The target is an ArsR family transcriptional regulator from Pseudomonadota, possibly just one domain of the protein. Its binding site combines helical surfaces with neighboring loops, and the binder is a nanobody. All structures and binding effects described here are computed; none is measured.

Target sequence: MDAFSIQKARREQTRWRVLCWLDAHRPERMTDLALLALVQTLYQDATIHELQRELDYLADRNLLSIKRKGERWAMRLTYQGVDIVEYTVPCPDGIGRPKNPA

Starting nanobody: QVQLQESGGGLVQAGGSLRLSCAASGRTFRIRGMGWFRQAPGKEREFVAAIRWHRGYTKYVDSVKGRFTISRDNSKNTVYLEMNSLKPEDTAVYYCGARVKKGPDYETESEYDYWGQGTQVTVSS

Co-folded model of the target and the binder:
Amino acid sequence: MDAFSIQKARREQTRWRVLCWLDAHRPERMTDLALLALVQTLYQDATIHELQRELDYLADRNLLSIKRKGERWAMRLTYQGVDIVEYTVPCPDGIGRPKNPA
Amino acid sequence: QVQLQESGGGLVQAGGSLRLSCAASGRTFRIRGMGWFRQAPGKEREFVAAIRWHRGYTKYVDSVKGRFTISRDNSKNTVYLEMNSLKPEDTAVYYCGARVKKGPDYETESEYDYWGQGTQVTVSS
Repeated sequence: MDAFSIQKARREQTRWRVLCWLDAHRPERMTDLALLALVQTLYQDATIHELQRELDYLADRNLLSIKRKGERWAMRLTYQGVDIVEYTVPCPDGIGRPKNPA
Repeated sequence: QVQLQESGGGLVQAGGSLRLSCAASGRTFRIRGMGWFRQAPGKEREFVAAIRWHRGYTKYVDSVKGRFTISRDNSKNTVYLEMNSLKPEDTAVYYCGARVKKGPDYETESEYDYWGQGTQVTVSS
């Protein structure tokens, strides 16, 4: 598996896991710093810049909303994000959702 | 740990109406959907109607479409089944189910994690 494919898999897994963690913490928003600590359980070298890039990716697709207060980001799933996590709609490309729910 | 209590069953003449209620208590924040199933004597439990908790989408078995309406009170953890134009073949014990698991199938009994005790609906001709 080449380095390009590994980086793609990491981005897609990060996107999926972010959606799952936001689902688990509803109705409260999660901060980017709290999400980073969780991402680092999968990818120890993950940075805040890497995470914020994936948060922007998901927000651009209306799967989560970002509330920015100074330098702190706080995220919550949109209804479209909830649909993906609940397996009630097809998953778009770029998100590493497992075929079957856990 | 979700507890469900049905109410509103009874005896009604054909063409009549009933409203069933299902009140959820306990760890209700985990609910992703609720549904109604029914079981007539000697028959298997069958799907009647379901509602998705966060989106409010509904689904009905064909035999009750246009006659039954499932709804939810947003301020309470309660689901209702409004049954109109009742027929003798609607006679059954009606069960309320709650699901906390993910997945698209709201029509299959095994997709529901918690059940009420049931309420009898009897439609006389």

Residues are numbered sequentially along each chain, without an antibody numbering scheme. On the target, the site includes acidic D23, D83 and E86, nonpolar A24, V82 and V85, aromatic Y79, and the loop residues R26, Y87, T88 and P101. All mutations are in the nanobody. Each mutant is built on and compared with the baseline, the best design so far.

## Mutant 1: E111I

Predicted binding strength for the E111I mutant is far higher than for the starting design. Neither side chain at this CDR3 position makes steady target contact, so the effect is presumably indirect, perhaps through removing a negative charge from a binder facing an acidic site. Elsewhere, binder Y57 gains a hydrogen bond to target D83 and rests against D83 and T88, while binder K102 stops packing against target E86. This mutant becomes the baseline.

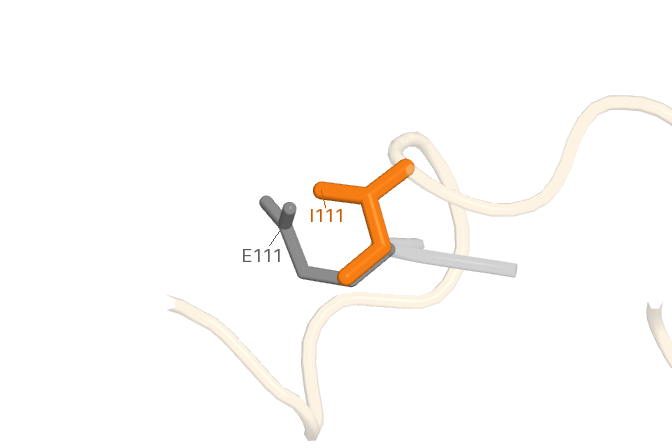
E111I, with no target residue near enough to draw; close-ups show old side chains in gray, new ones in orange and target residues in blue. Dashes in these pictures mark polar contacts in a single prediction; the text goes by what most predictions agree on, which may be fewer bonds.

## Mutant 2: G103N

For G103N, the prediction is that binding deteriorates sharply. In CDR3, G103 forms a backbone-to-backbone hydrogen bond with target E86, whereas the mutant cannot be placed reliably on the target. This close approach may require glycine's small size or flexibility.

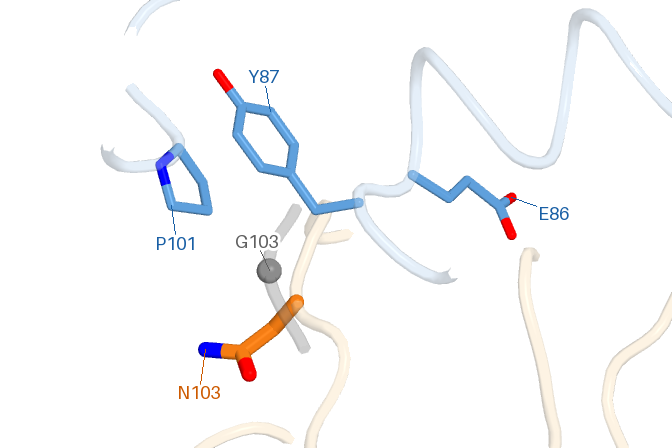
G103N beside target E86, Y87 and P101.

## Mutant 3: R55E

When R55E is introduced, modelled binding declines steeply. R55, in CDR2, lies against target Y79 and forms a salt bridge with D83. The mutant has no dependable binding position, plausibly because glutamate turns that attraction into repulsion.

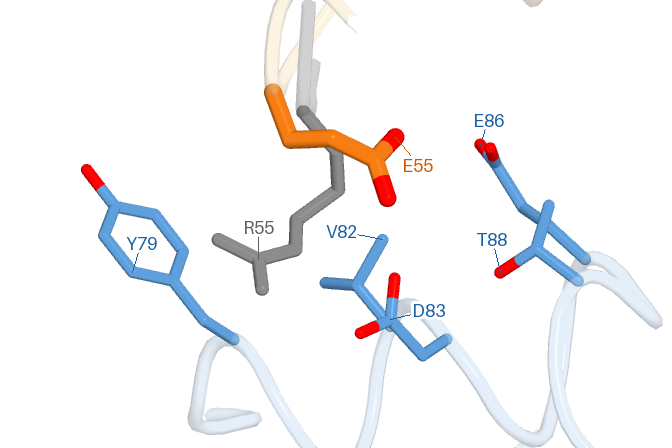
R55E overlaid on the baseline pose, near target Y79, D83 and E86.

## Mutant 4: R52L and R55Y

The R52L/R55Y mutant is predicted to be a much weaker binder than the baseline. In CDR2, R52 touches target T88 and R55 pairs with D83; with both replaced, the complex is uncertain. Losing positive charge probably hurts, but the mutations cannot be judged separately.

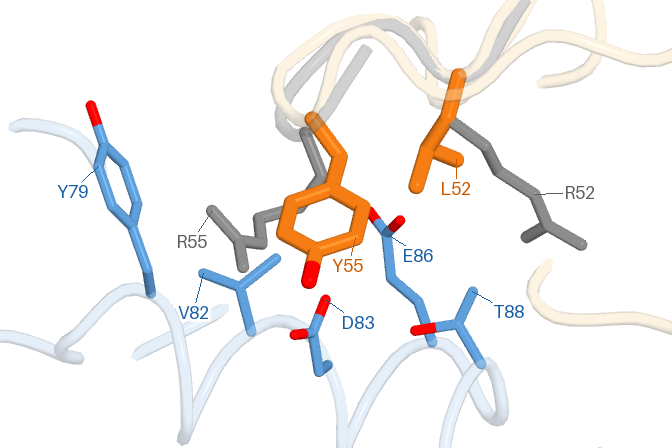
R52L and R55Y overlaid on the baseline pose, near target Y79, D83 and T88.

## Mutant 5: Y57R and P104R

With Y57R and P104R, the binder is expected to hold the target far less firmly. Y57 in CDR2 contacts target D83 and T88, while P104 in CDR3 only grazes E86 and Y87. No reliable complex emerges, and either mutation could be responsible.

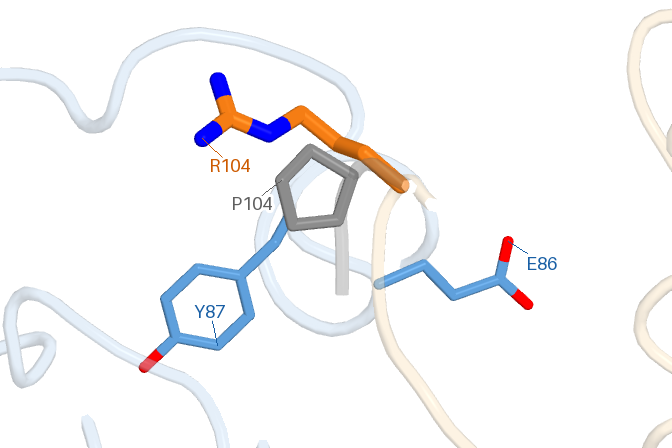
P104R beside target E86 and Y87.

## Mutant 6: R55S and Y57K

Computed binding strength for R55S with Y57K is lower than for the baseline. Serine loses R55's salt bridge and only brushes target Y79 and D83. K57 forms its own salt bridge with D83 in place of tyrosine's hydrogen bond and packing, but relocating the charge apparently does not repay these losses.

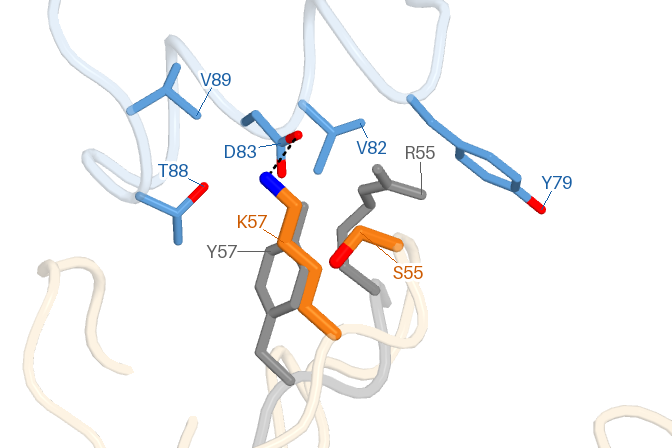
R55S and Y57K beside target Y79, D83 and T88.

## Mutant 7: R55L and K102N

For R55L with K102N, predicted binding deteriorates greatly. The pair removes the arginine that bridges to target D83 and the CDR3 lysine that lies against V85, leaving no trustworthy pose. Lost charge and lost packing may both contribute.

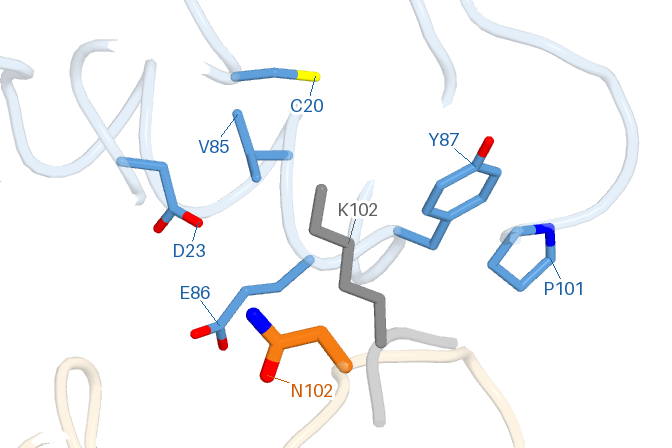
K102N overlaid on the baseline pose, near target V85, E86 and P101.

## Mutant 8: F29L and Y57R

When F29L and Y57R are introduced, predicted binding improves. Position 29, in CDR1, has no steady target contact before or after, and R57 gives up tyrosine's contacts with target D83 and T88 without forming lasting replacements.

The gains lie elsewhere. Binder R30 hydrogen-bonds to the backbone of target A24. Binder H54 leaves target R26 to nestle against Y79 and hydrogen-bond to its backbone, while binder R52 loses contact with T88. The interface seems to resettle, though neither mutation can be credited alone. Both join E111I in the baseline. Because Y57R is tolerated here, P104R becomes the likelier culprit in mutant 5.

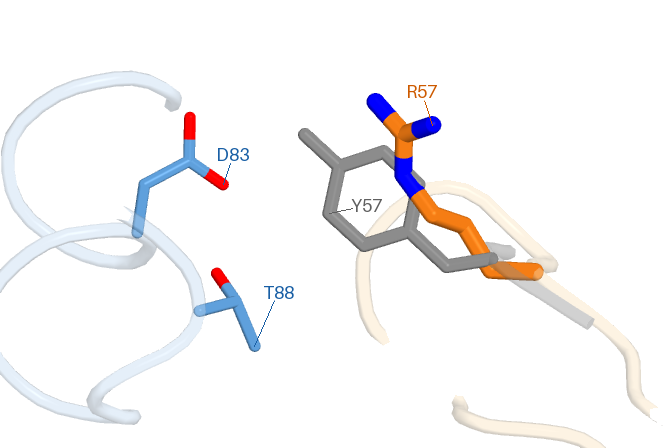
Y57R beside target D83 and T88.

## Mutant 9: K102Y and P104R

The K102Y/P104R mutant is a far weaker binder than the new baseline in the prediction. K102 rests on target V85 and P104 now rests on Y87, but the mutant's placement is unresolved. Bulkier residues may disturb the fit of CDR3.

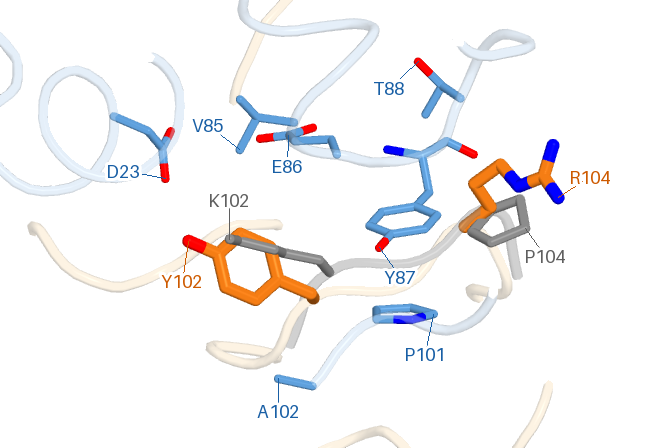
K102Y and P104R overlaid on the baseline pose, near target V85, E86 and Y87.

## Mutant 10: R32K

With R32K, the modelled binder holds the target much less firmly. R32, in CDR1, forms salt bridges with target D23 and E86 and lies against E86. Lysine keeps the D23 bridge but loses E86, and like arginine it sits near positively charged target R26. Binder R30 also loses its hydrogen bond to A24. Charge alone seems insufficient: arginine's longer reach and broad guanidinium group probably let it span both acids.

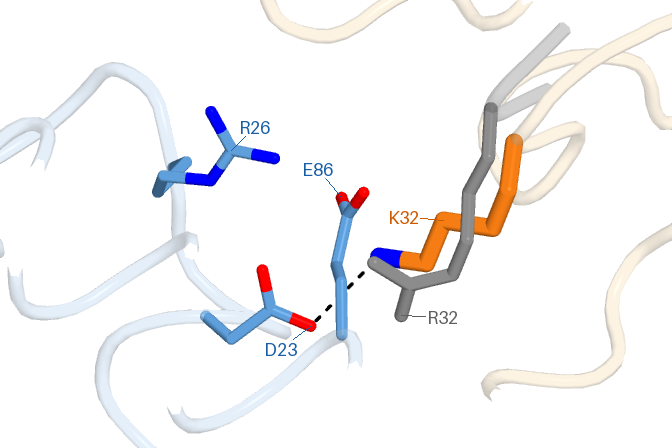
R32K beside target D23, R26 and E86.

## Mutant 11: R52N

Binding strength for R52N is predicted to be far below the baseline. R52 now forms a salt bridge with target E86, which neutral asparagine reduces to a hydrogen bond. Binder H54 returns from Y79 to R26, and R30 loses its bond to A24, although R55 gains packing against D83. The charge pair may help hold the whole arrangement in place.

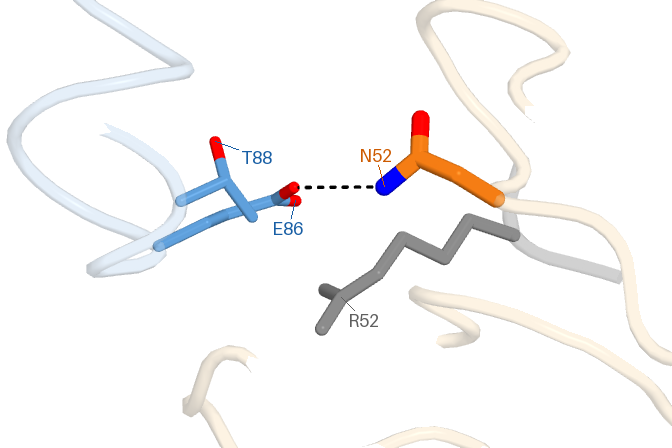
R52N beside target E86 and T88.

## Mutant 12: P104L

For P104L, computed binding deteriorates severely. Proline sits against target Y87, while the leucine mutant finds no convincing position. Since leucine is also nonpolar, proline's compact ring or its restraint on the backbone is probably what matters.

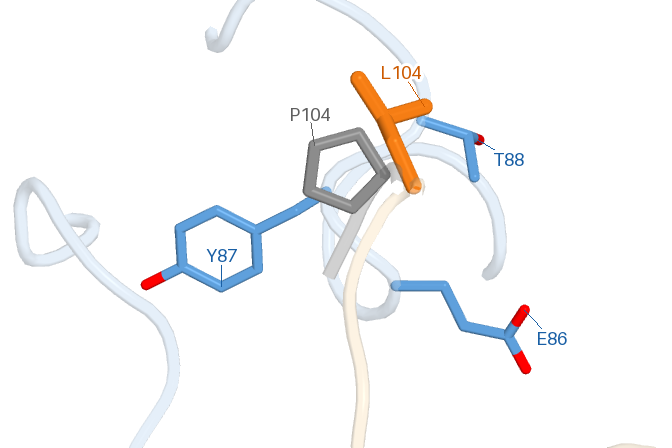
P104L beside target E86, Y87 and T88.

## Mutant 13: K102L

When K102L is introduced, expected binding drops sharply. Lysine touches target V85, a neighbor that might seem to suit leucine, yet the complex becomes uncertain. Lysine's slender, flexible chain or its charge near the target's acids may be needed.

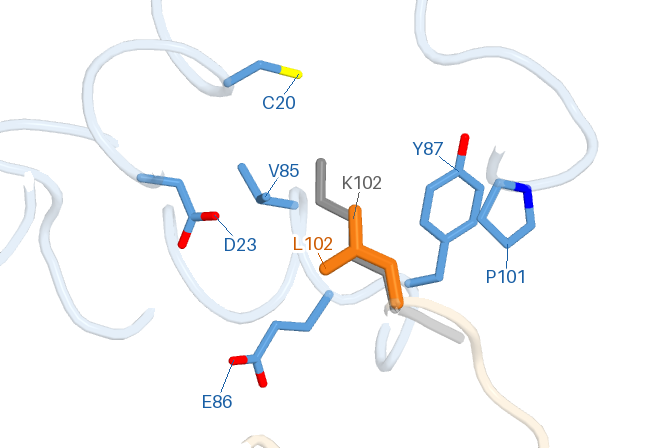
K102L beside target D23, V85 and E86.

## Mutant 14: R55F and P104R

The R55F/P104R mutant is predicted to bind much more weakly than the baseline. R55 contacts target Y79 and D83, and P104 contacts Y87; without them, no dependable pose is found. Phenylalanine cannot form a salt bridge, but losing the proline could equally explain the result.

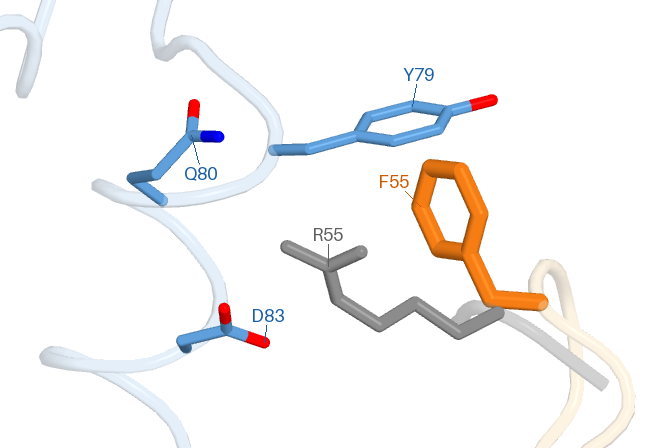
R55F overlaid on the baseline pose, near target Y79, Q80 and D83.

## Mutant 15: H54S and K102Y

With H54S and K102Y, the predicted hold on the target is far looser. H54, in CDR2, fits against target Y79 and V82 and hydrogen-bonds to D83 and the Y79 backbone, while K102 touches V85. The mutant cannot be positioned with confidence. Serine is probably too small to replace the ring, though changing K102 may be damaging enough alone.

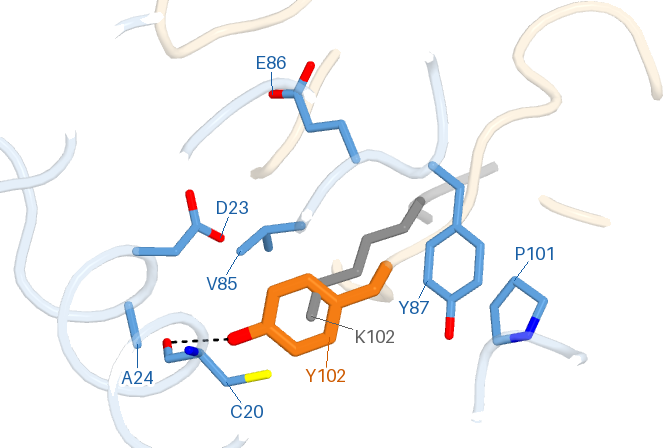
K102Y beside target V85, E86 and Y87.

## Mutant 16: G103R and P104I

Modelled binding strength for G103R with P104I is far lower than for the baseline. The original pair supplies the backbone bond to target E86 and the contact with Y87. The mutant's pose is unreliable, consistent with the earlier single mutations at both positions.

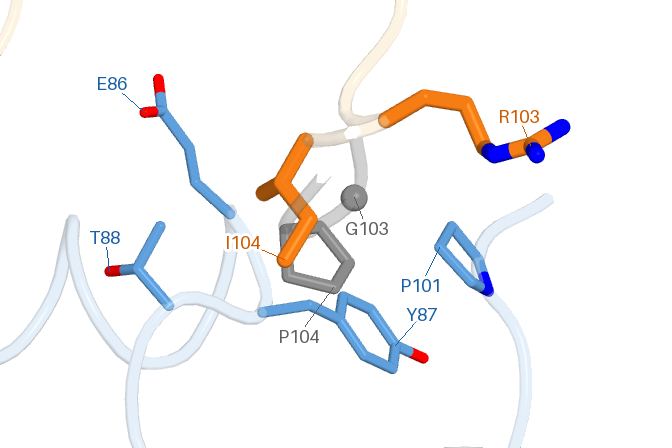
G103R and P104I beside target E86, Y87 and P101.

## Mutant 17: R55Y and G103P

For R55Y with G103P, binding is expected to deteriorate heavily. Tyrosine lacks the charge R55 offers target D83, and proline has neither glycine's flexibility nor a backbone NH to offer near E86. Either could explain why no credible complex forms.

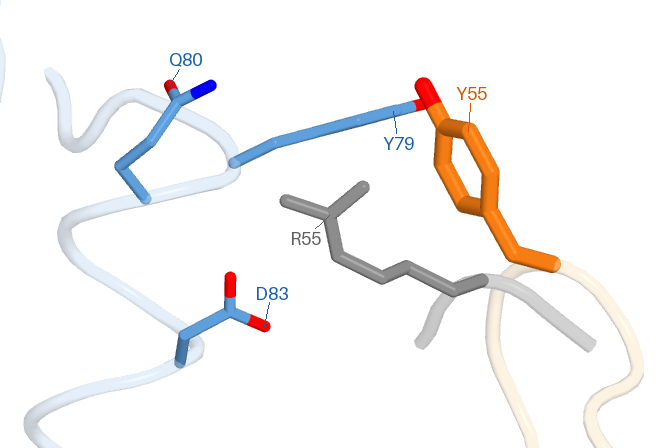
R55Y overlaid on the baseline pose, near target Y79, Q80 and D83.

## Mutant 18: H54R and R55I

When H54R and R55I are introduced, predicted binding declines greatly. R54 keeps contact with target V82 and gains a salt bridge with D23, but loses histidine's hold on Y79 and D83 and presses against like-charged R26. I55 touches Y79 and V82 but cannot pair with D83.

Binder R57 takes over that salt bridge and K102 gains contact with target Y87 and P101, while R30 loses its bond to A24 and R52 its bridge to E86. The new contacts apparently fail to compensate.

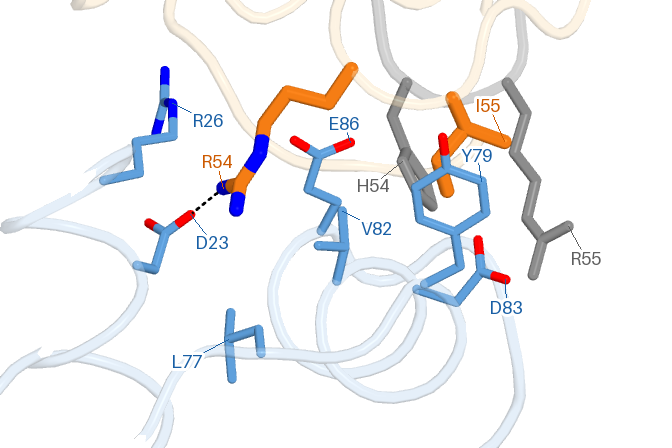
H54R and R55I beside target D23, R26, Y79, V82 and D83.

## The final design

The best design is mutant 8, carrying F29L, Y57R and E111I. It has a confidently modelled interface and is predicted to bind far better than the start, although none of its mutated residues steadily touches the target.

Final nanobody: QVQLQESGGGLVQAGGSLRLSCAASGRTLRIRGMGWFRQAPGKEREFVAAIRWHRGRTKYVDSVKGRFTISRDNSKNTVYLEMNSLKPEDTAVYYCGARVKKGPDYETESIYDYWGQGTQVTVSS

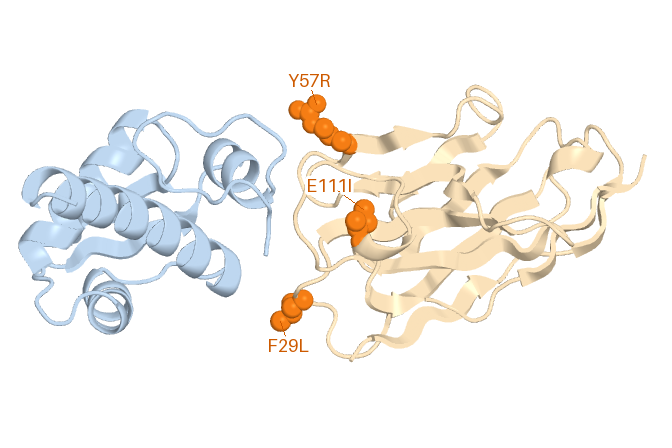
The final complex, with the target in pale blue, the binder in pale orange and the mutated side chains as orange spheres.

## What this target wants

The predictions favor arginines facing the target's acids: binder R32 spanning D23 and E86, R52 pairing with E86, and R55 pairing with D83 while lying against Y79. Around these, binder R30 hydrogen-bonds to the backbone of target D23 and A24, and H54 supplies a polar ring against Y79, V82 and D83, though neither position is tested alone. In CDR3, the predictions favor lysine at 102 against target V85, glycine at 103 for the backbone bond to E86, and proline at 104 against Y87.

They disfavor neutralizing or reversing the salt-bridging arginines, substituting lysine at 32, and altering positions 102 to 104. Placing extra positive charge beside target R26 may also be costly. The predicted gains come from outside these core contacts, with isoleucine replacing glutamate at 111 and with leucine at 29 and arginine at 57 introduced together.